Redesigning a nanobody against the heme-degrading monooxygenase HmoA

The nanobody covers a patch of HmoA from Pseudonocardiaceae made mainly of a helical stretch and the loop that follows it, where basic side chains lie among small and nonpolar ones. All structures and rankings here come from computational prediction, and no binding has been measured.

Target sequence: MSTAECEPETTGRVKVLLWCRYPENGEPREIEQLFDRIGDLLRGTPGLLGSELLVSLSMPGCFAVLSEWASRAEFEVWEQGSEHRSLTAGMRPFQDPLRMPKFDVLLVSRESDGAWPDGREVVPP

Starting nanobody: QVQLVESGGGLVQAGGSLRLSCAASRSISSDYDMGWYRQAPGKQRELVADIASDGDADYADSVKGRFTIARDNAKNTAYLQMNSLKPEDTAVYYCNAASFTGRELDLWGQGTQVTVSS

Predicted complex (target, then binder):
């Protein structure tokens, strides 16, 4: 199939990926505490399915915040609100200054069908 | 090409006041938030206050009620009024301008020293 016929549907789950760097002399605990506070603030947000703090094993000093949303529309409602502005302001010291865009919004286009031994759903990479 | 220039830092006694200014060298998009961050020796840079082009402002808990951020969009300038200063406010204060959409690199000033003596 060509990319022309795959003009992505704007419906479906999206993942939002924000790359960050540990500060040169900072403590990893500060980033973990920030992530925990963000999680507390986001609890109950319409459309938010979850979020994760990911530590890069291949790029020392790098980490990422990954969130998953039921739809792009629900993410955009939150993104345009004052709560998003407050959270991103707090994250700016940790953002990777060389990365553009600073965060990416990714549509889940396909999932591999499958079952984990304990019923875990396979989530495409 | 766009530069942020801070001014207004200095030495002040506890309980005193300072006003910081941050001017962008060129007009910046209305999608930019402007703000102040501070960094004390050995600590991570932290948010102090942030303000959107429509005046919506955010403050760190440690400065609420003492600091006020304001913005003059026609002059591409943000101001931080710091009242009731405490020794723990001592830091280098950095101006920031950041696109809300994330599509442009953040702009950072060179920083201005604020020292609060007891």
């Amino acid at each position: 199939m060509s990319t022309a016929e795959c003009e992505p549907e704007t419906t479906g789950r999206v993942k939002v990926l924000l790359w960050c760097r540990y500060p040169e002399n900072g403590e990893p605990r500060e980033i973990e505490q920030l992530f925990d506070r963000i999680g507390d603030l986001l609890r109950g947000t319409p459309g938010l399915l979850g979020s994760e703090l990911l530590v890069s094993l291949s790029m020392p000093g790098c980490f990422a915040v990954l969130s998953e949303w039921a739809s792009r529309a629900e993410f955009e409602v939150w993104e345009q609100g004052s709560e998003h502005r407050s959270l991103t302001a707090g994250m700016r010291p940790f953002q990777d200054p060389l990365r553009m865009p600073k965060f990416d919004v990714l549509l889940v286009s396909r999932e591999s069908d499958g079952a984990w031994p304990d019923g875990r759903e396979v989530v495409p990479p | 090409q766009v530069q942020l220039v801070e001014s207004g830092g200095g030495l002040v006694q506890a309980g005193g006041s300072l006003r910081l200014s941050c001017a962008a060298s060129r007009s910046i998009s209305s999608d930019y938030d402007m703000g102040w961050y501070r960094q004390a020796p050995g600590k991570q840079r932290e948010l102090v206050a942030d303000i959107a082009s429509d005046g919506d402002a955010d403050y760190a808990d440690s400065v609420k009620g003492r600091f006020t951020i304001a913005r003059d969009n026609a002059k591409n300038t943000a101001y931080l009024q710091m009242n009731s200063l405490k020794p723990e406010d001592t830091a280098v204060y950095y101006c920031n301008a950041a696109s809300f959409t994330g599509r442009e690199l953040d702009l950072w000033g060179q920083g201005t020293q604020v020292t609060v003596s007891s």

Numbering runs sequentially along each chain, with no antibody scheme. At the start, the target's helical R85 and R92 meet aspartates from the binder's CDR1 and CDR2, while CDR3 reaches the target's loop at M100 and K102. Every edit is to the binder, and each variant is compared with the parent sequence, the best design up to that point.

D33→F/A98→D/L105→P ranks lower than the parent sequence. In the parent, D33 in CDR1 forms salt bridges with the target's R85 and R92, while in CDR3 A98 lies against R92 and L105 against M100. The variant cannot be placed reliably, so lost charge pairing at 33 is only a possible cause.

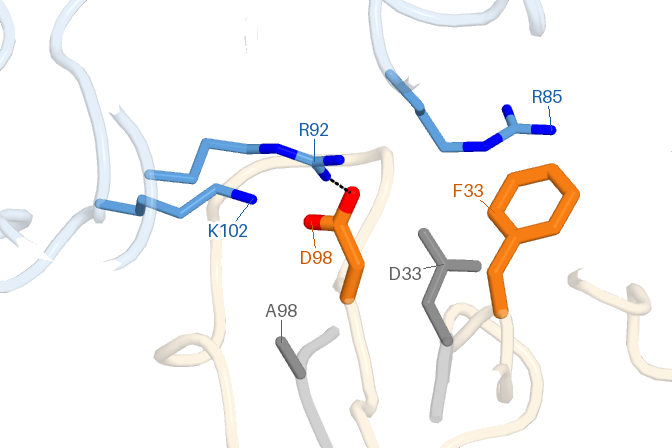
A98→D and D33→F near the target's R85, R92 and K102, with old side chains gray, new ones orange and target residues blue. Dashes in these pictures mark polar contacts in a single prediction; the text follows the consensus of the predictions, so the two can differ.

D33→F/A98→D/T101→G also ranks lower. It repeats the edits at 33 and 98 and removes a CDR3 threonine that only grazes the target's F103. Again no dependable binding mode emerges, so we cannot see whether the new aspartate makes up for the old one.

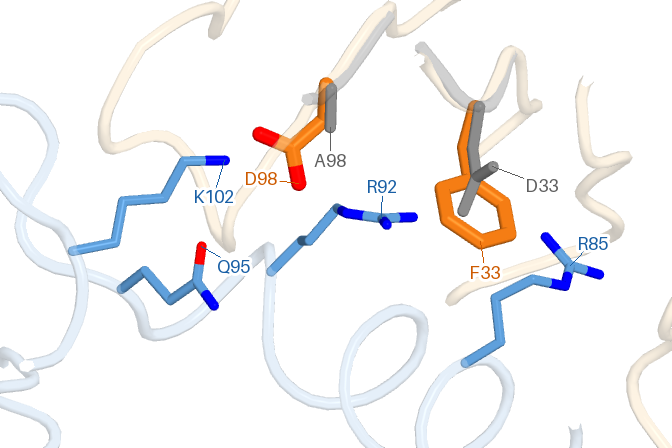
D33→F and A98→D laid onto the parent's pose, with the target's R85, R92, Q95 and K102.

With D50→K/A57→W/D58→E, all in CDR2, the ranking falls far lower. D50 had paired with the target's R85 and R92, A57 had skimmed R85, and D58 had hydrogen-bonded to S86. The variant's placement is uncertain, but a lysine facing arginines would be expected to turn attraction into repulsion.

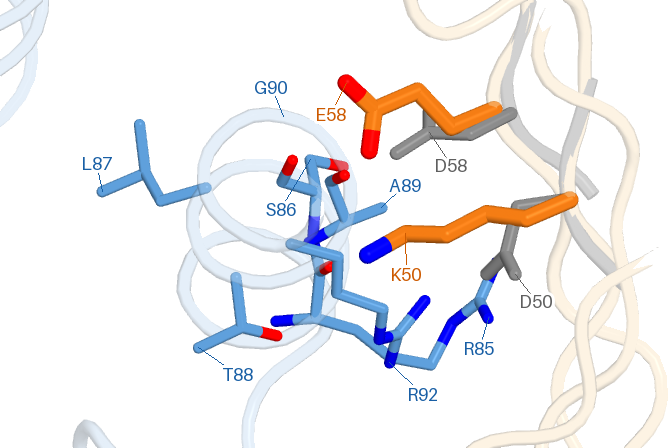
D50→K and D58→E laid onto the parent's pose, with the target's R85 through G90 and R92.

S99→I/F100→V/G102→F ranks lower. In the parent's CDR3, S99 brushes the target's K102, F100 rests on H84, and G102 makes a backbone hydrogen bond with K102. Phenylalanine may not suit a spot where the main chains come so close, though there is no trustworthy pose to check.

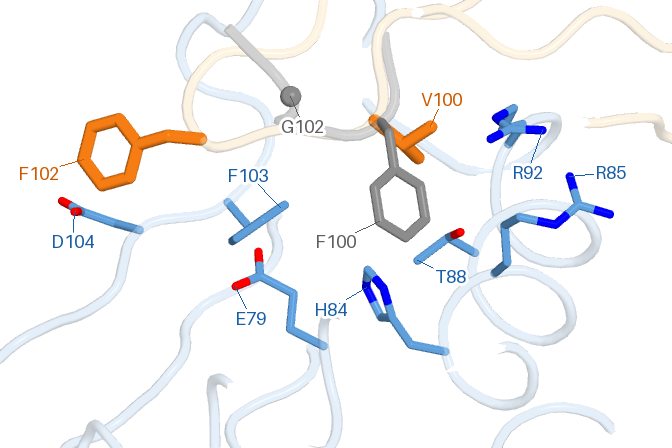
G102→F and F100→V laid onto the parent's pose, with target residues including E79, H84, R85 and F103.

D33→N/D56→N/L105→S comes out lower too. The amides keep the shape of aspartates that paired with the target's R85 but lack their charge, and serine offers M100 less nonpolar surface than leucine. Either loss could matter, and the complex is too uncertain to say which.

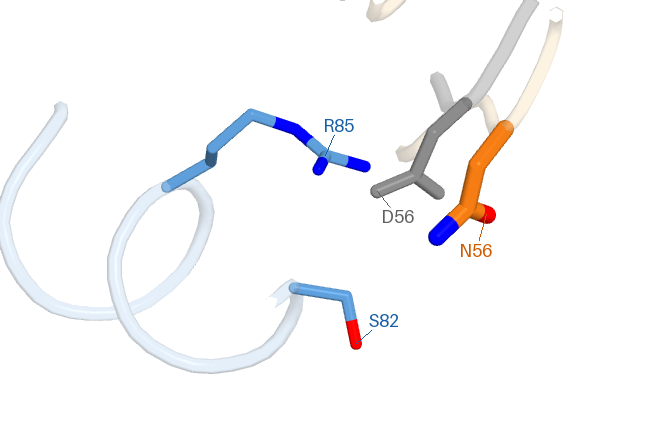
D56→N beside the target's S82 and R85.

For D56→Q/N96→Y/E104→Y, the rank is again lower. Glutamine gives up the D56 salt bridge to the target's R85, and the tyrosines add bulk where CDR3 only lightly met R92, M100 and K102. With no settled pose, I can only note that the binder loses negative charge opposite a basic surface.

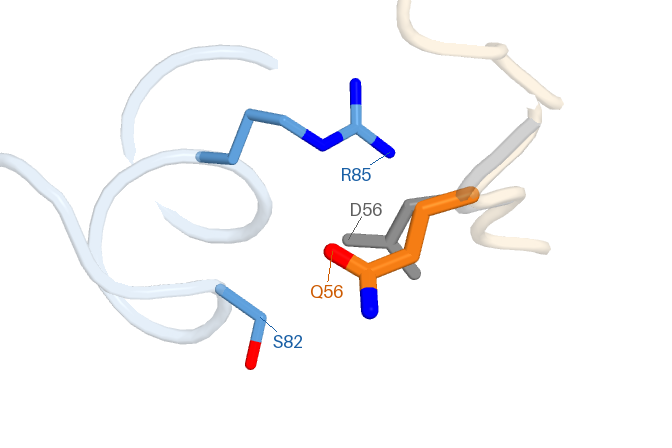
D56→Q laid onto the parent's pose, with the target's S82 and R85.

D58→N/F100→P/L105→P ranks higher and becomes the parent sequence. N58 still touches the target's S86 but loses the hydrogen bond, P100 gives up the contact with H84, and P105 stays against M100 as leucine did. D50 also slips away from A89. These contacts do not explain the gain. The prolines may stiffen CDR3 in a useful shape, but no edit is isolated.

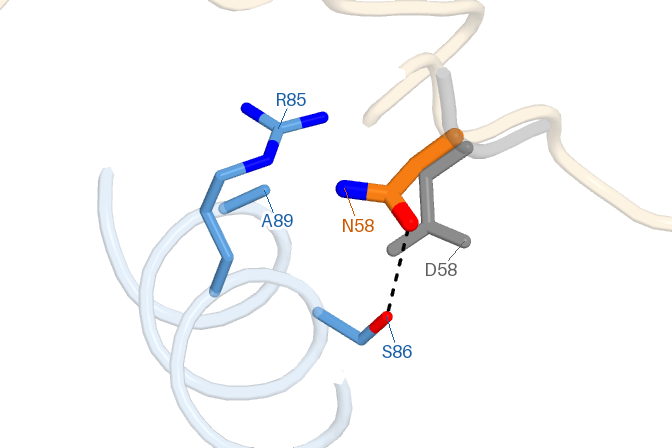
D58→N with the target's R85, S86 and A89.

D54→G/A98→D/T101→G ranks lower than this new parent. Position 54 in CDR2 has no lasting target contact either way. D98 adds salt bridges to the target's R92 and K102, and the G101 backbone hydrogen-bonds to E79, but D56 loses its salt bridge to R85. Attractive new contacts evidently do not guarantee a better design.

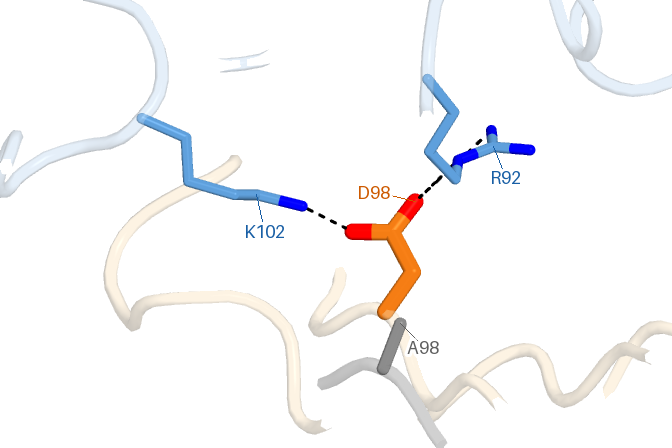
A98→D with the target's R92 and K102.

D33→F/A52→G/T101→G places lower as well. F33 leans on the target's R85 without the aspartate's salt bridges, and glycine loses the contact A52 had with R85. G101 again reaches E79, D56 trades its R85 salt bridge for a hydrogen bond to S82, and framework W108 meets P93, while A98 leaves R92. The arginines seem to be left short of acidic partners.

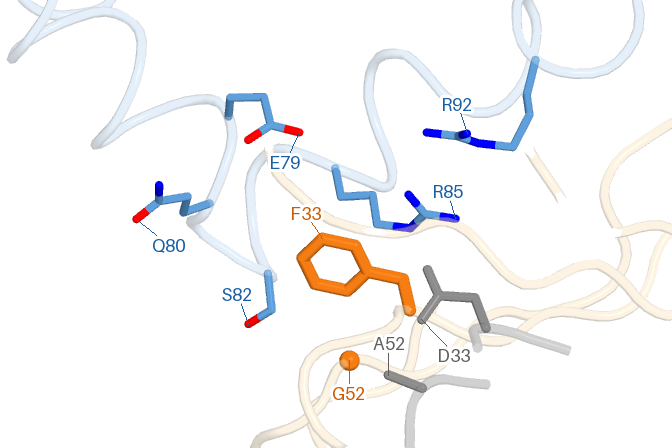
D33→F and A52→G with the target's E79, Q80, S82, R85 and R92.

D33→K/I51→E/P105→D ranks far lower, with no credible docking. Lysine reverses the charge facing the target's R85 and R92, and aspartate puts a charge where proline met the nonpolar M100. I51 in CDR2 hardly reached R85, but this position usually points into the nanobody's core, where glutamate would be unwelcome.

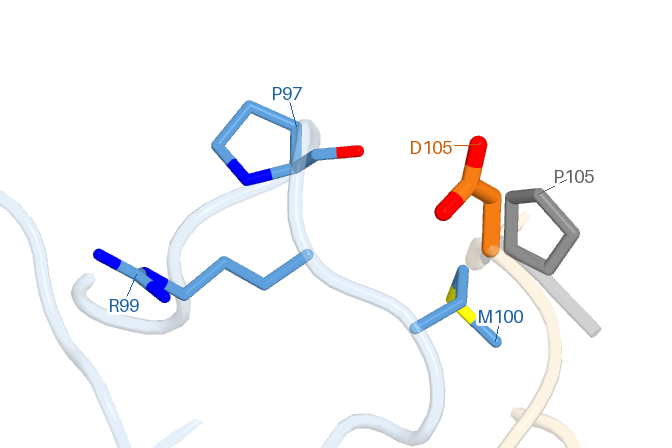
P105→D laid onto the parent's pose, with the target's P97, R99 and M100.

D33→Q/D50→Y/E104→Y likewise ends up far lower. D33 and D50 were both salt-bridge partners of the target's R85, and E104 sat at the fringe of M100 and K102. The pose is unresolved, but neutralizing all these acids plausibly spoils the charge match.

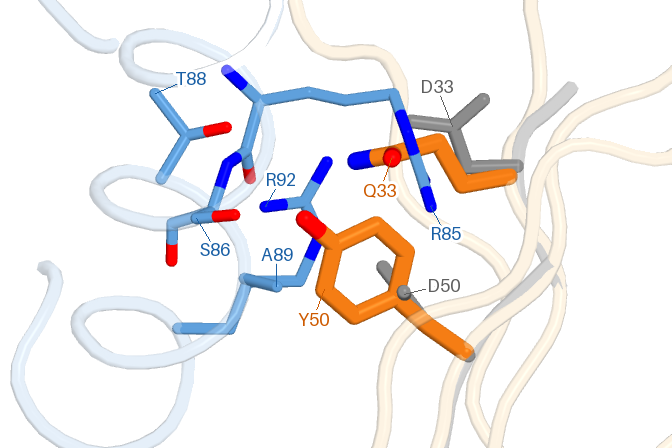
D50→Y and D33→Q laid onto the parent's pose, with the target's R85, S86, T88, A89 and R92.

I51→A/A57→I/P105→E ranks lower. Positions 51 and 57 lose their faint contact with the target's R85, and E105 only skims the M100 that proline lay against. D50 and D56 lose their salt bridges to R85, which suggests that CDR2 has been disturbed. New contacts, including D54 with R85 and D50 with A89, apparently do not compensate.

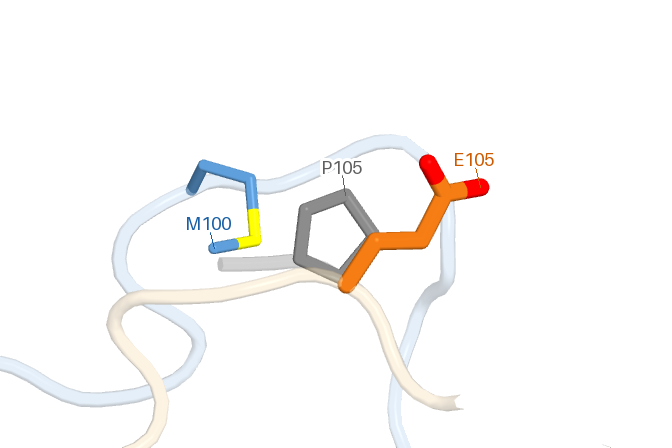
P105→E beside the target's M100.

The variant D33→Y/N58→D/P105→L sits lower in rank. Y33 lies along the target's R85 but forfeits the salt bridges, the restored D58 only brushes R85 and S86, and A52 loses touch with R85. L105 reaches L98 as well as M100, so the cost more likely lies in charge pairing or loop shape than in nonpolar contact there.

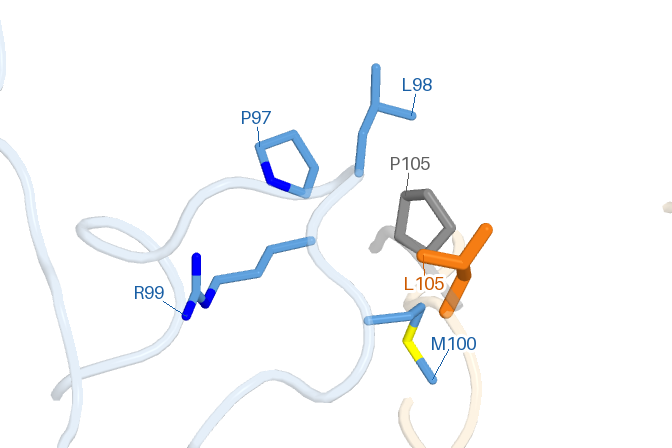
P105→L with the target's P97, L98, R99 and M100.

D33→F/A98→D/T101→G, now on the parent carrying N58, P100 and P105, ranks far higher and becomes the parent sequence. F33 gives up the salt bridges and rests against the target's R85. D98, where alanine only touched R92, now pairs with R85, R92 and K102, and the G101 backbone hydrogen-bonds to E79. The binder shifts, so that framework Q44 moves from the target's P23 to L34 and framework R45 makes a backbone hydrogen bond with G90.

My reading is that D98 takes over the charge pairing of D33, freeing position 33 for a ring. On the same parent, D98 and F33 each ranked lower without the other, although those variants also carried a CDR2 glycine. These very edits also ranked lower on the starting sequence, so their benefit depends on something among N58, P100 and P105.

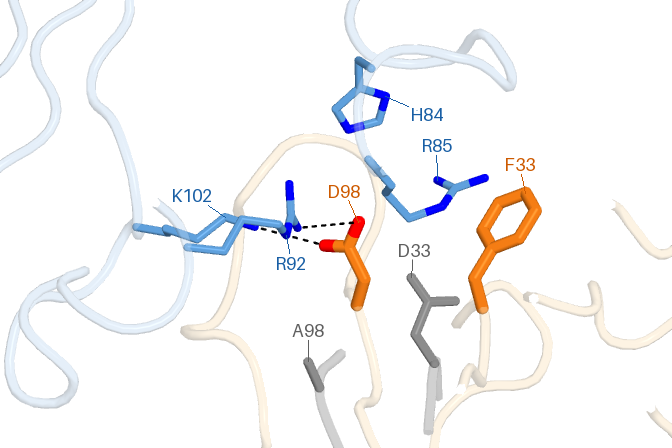
A98→D and D33→F with the target's H84, R85, R92 and K102.

D98→A/G101→T/P105→L ranks far lower, and the binder no longer finds a convincing position. These reversions remove the acid serving the target's R85, R92 and K102, the glycine that reached E79, and the proline against P97 and M100. F33 is left with no acid at 98, which fits the reading above, though the edits cannot be separated.

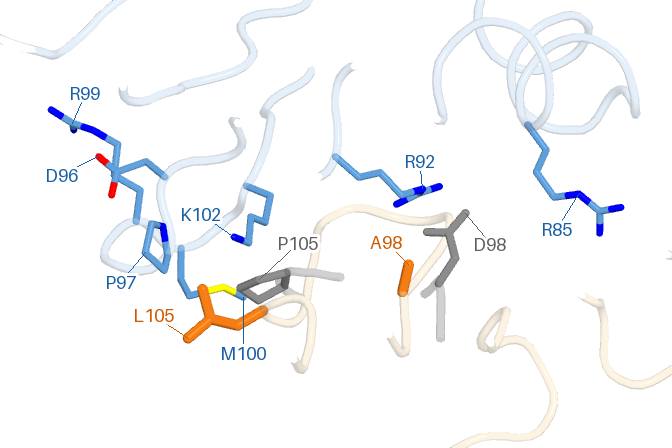
P105→L and D98→A with the target's R85, R92, D96, P97, R99, M100 and K102.

The best design overall carries D33→F/D58→N/A98→D/F100→P/T101→G/L105→P. It ranks far higher than the start, and its predicted interface is moderately confident.

Final nanobody: QVQLVESGGGLVQAGGSLRLSCAASRSISSDYFMGWYRQAPGKQRELVADIASDGDANYADSVKGRFTIARDNAKNTAYLQMNSLKPEDTAVYYCNADSPGGREPDLWGQGTQVTVSS

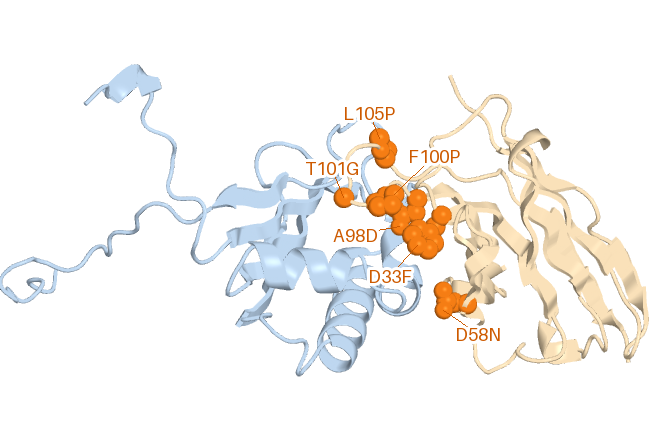
The final complex, with the target pale blue, the binder pale orange and side chains that differ from the start as orange spheres.

The predictions favor a binder that answers the target's R85, R92 and K102 with well-placed acids: D98 facing that whole cluster, D50 at R85, and D106 at R92 and K102. They favor phenylalanine at 33 against R85 only alongside the remodelled CDR3, where glycines at 101 and 102 bring the backbone to the target's E79 and K102, and proline at 105 meets P97 and M100. P100 and N58 belong to this combination without a clear contact role. The binder's framework Y37, Q44, R45, L47 and W108 complete the interface, mainly along the helical stretch from R85 to P93.

The things to avoid, as far as combined edits can show, are lysine at 33 or 50, removing acids opposite the arginines without a replacement, bulk at 102, and a polar or charged side chain at 105. An edit that ranks lower on one parent may still be worth trying once the neighboring loop has changed.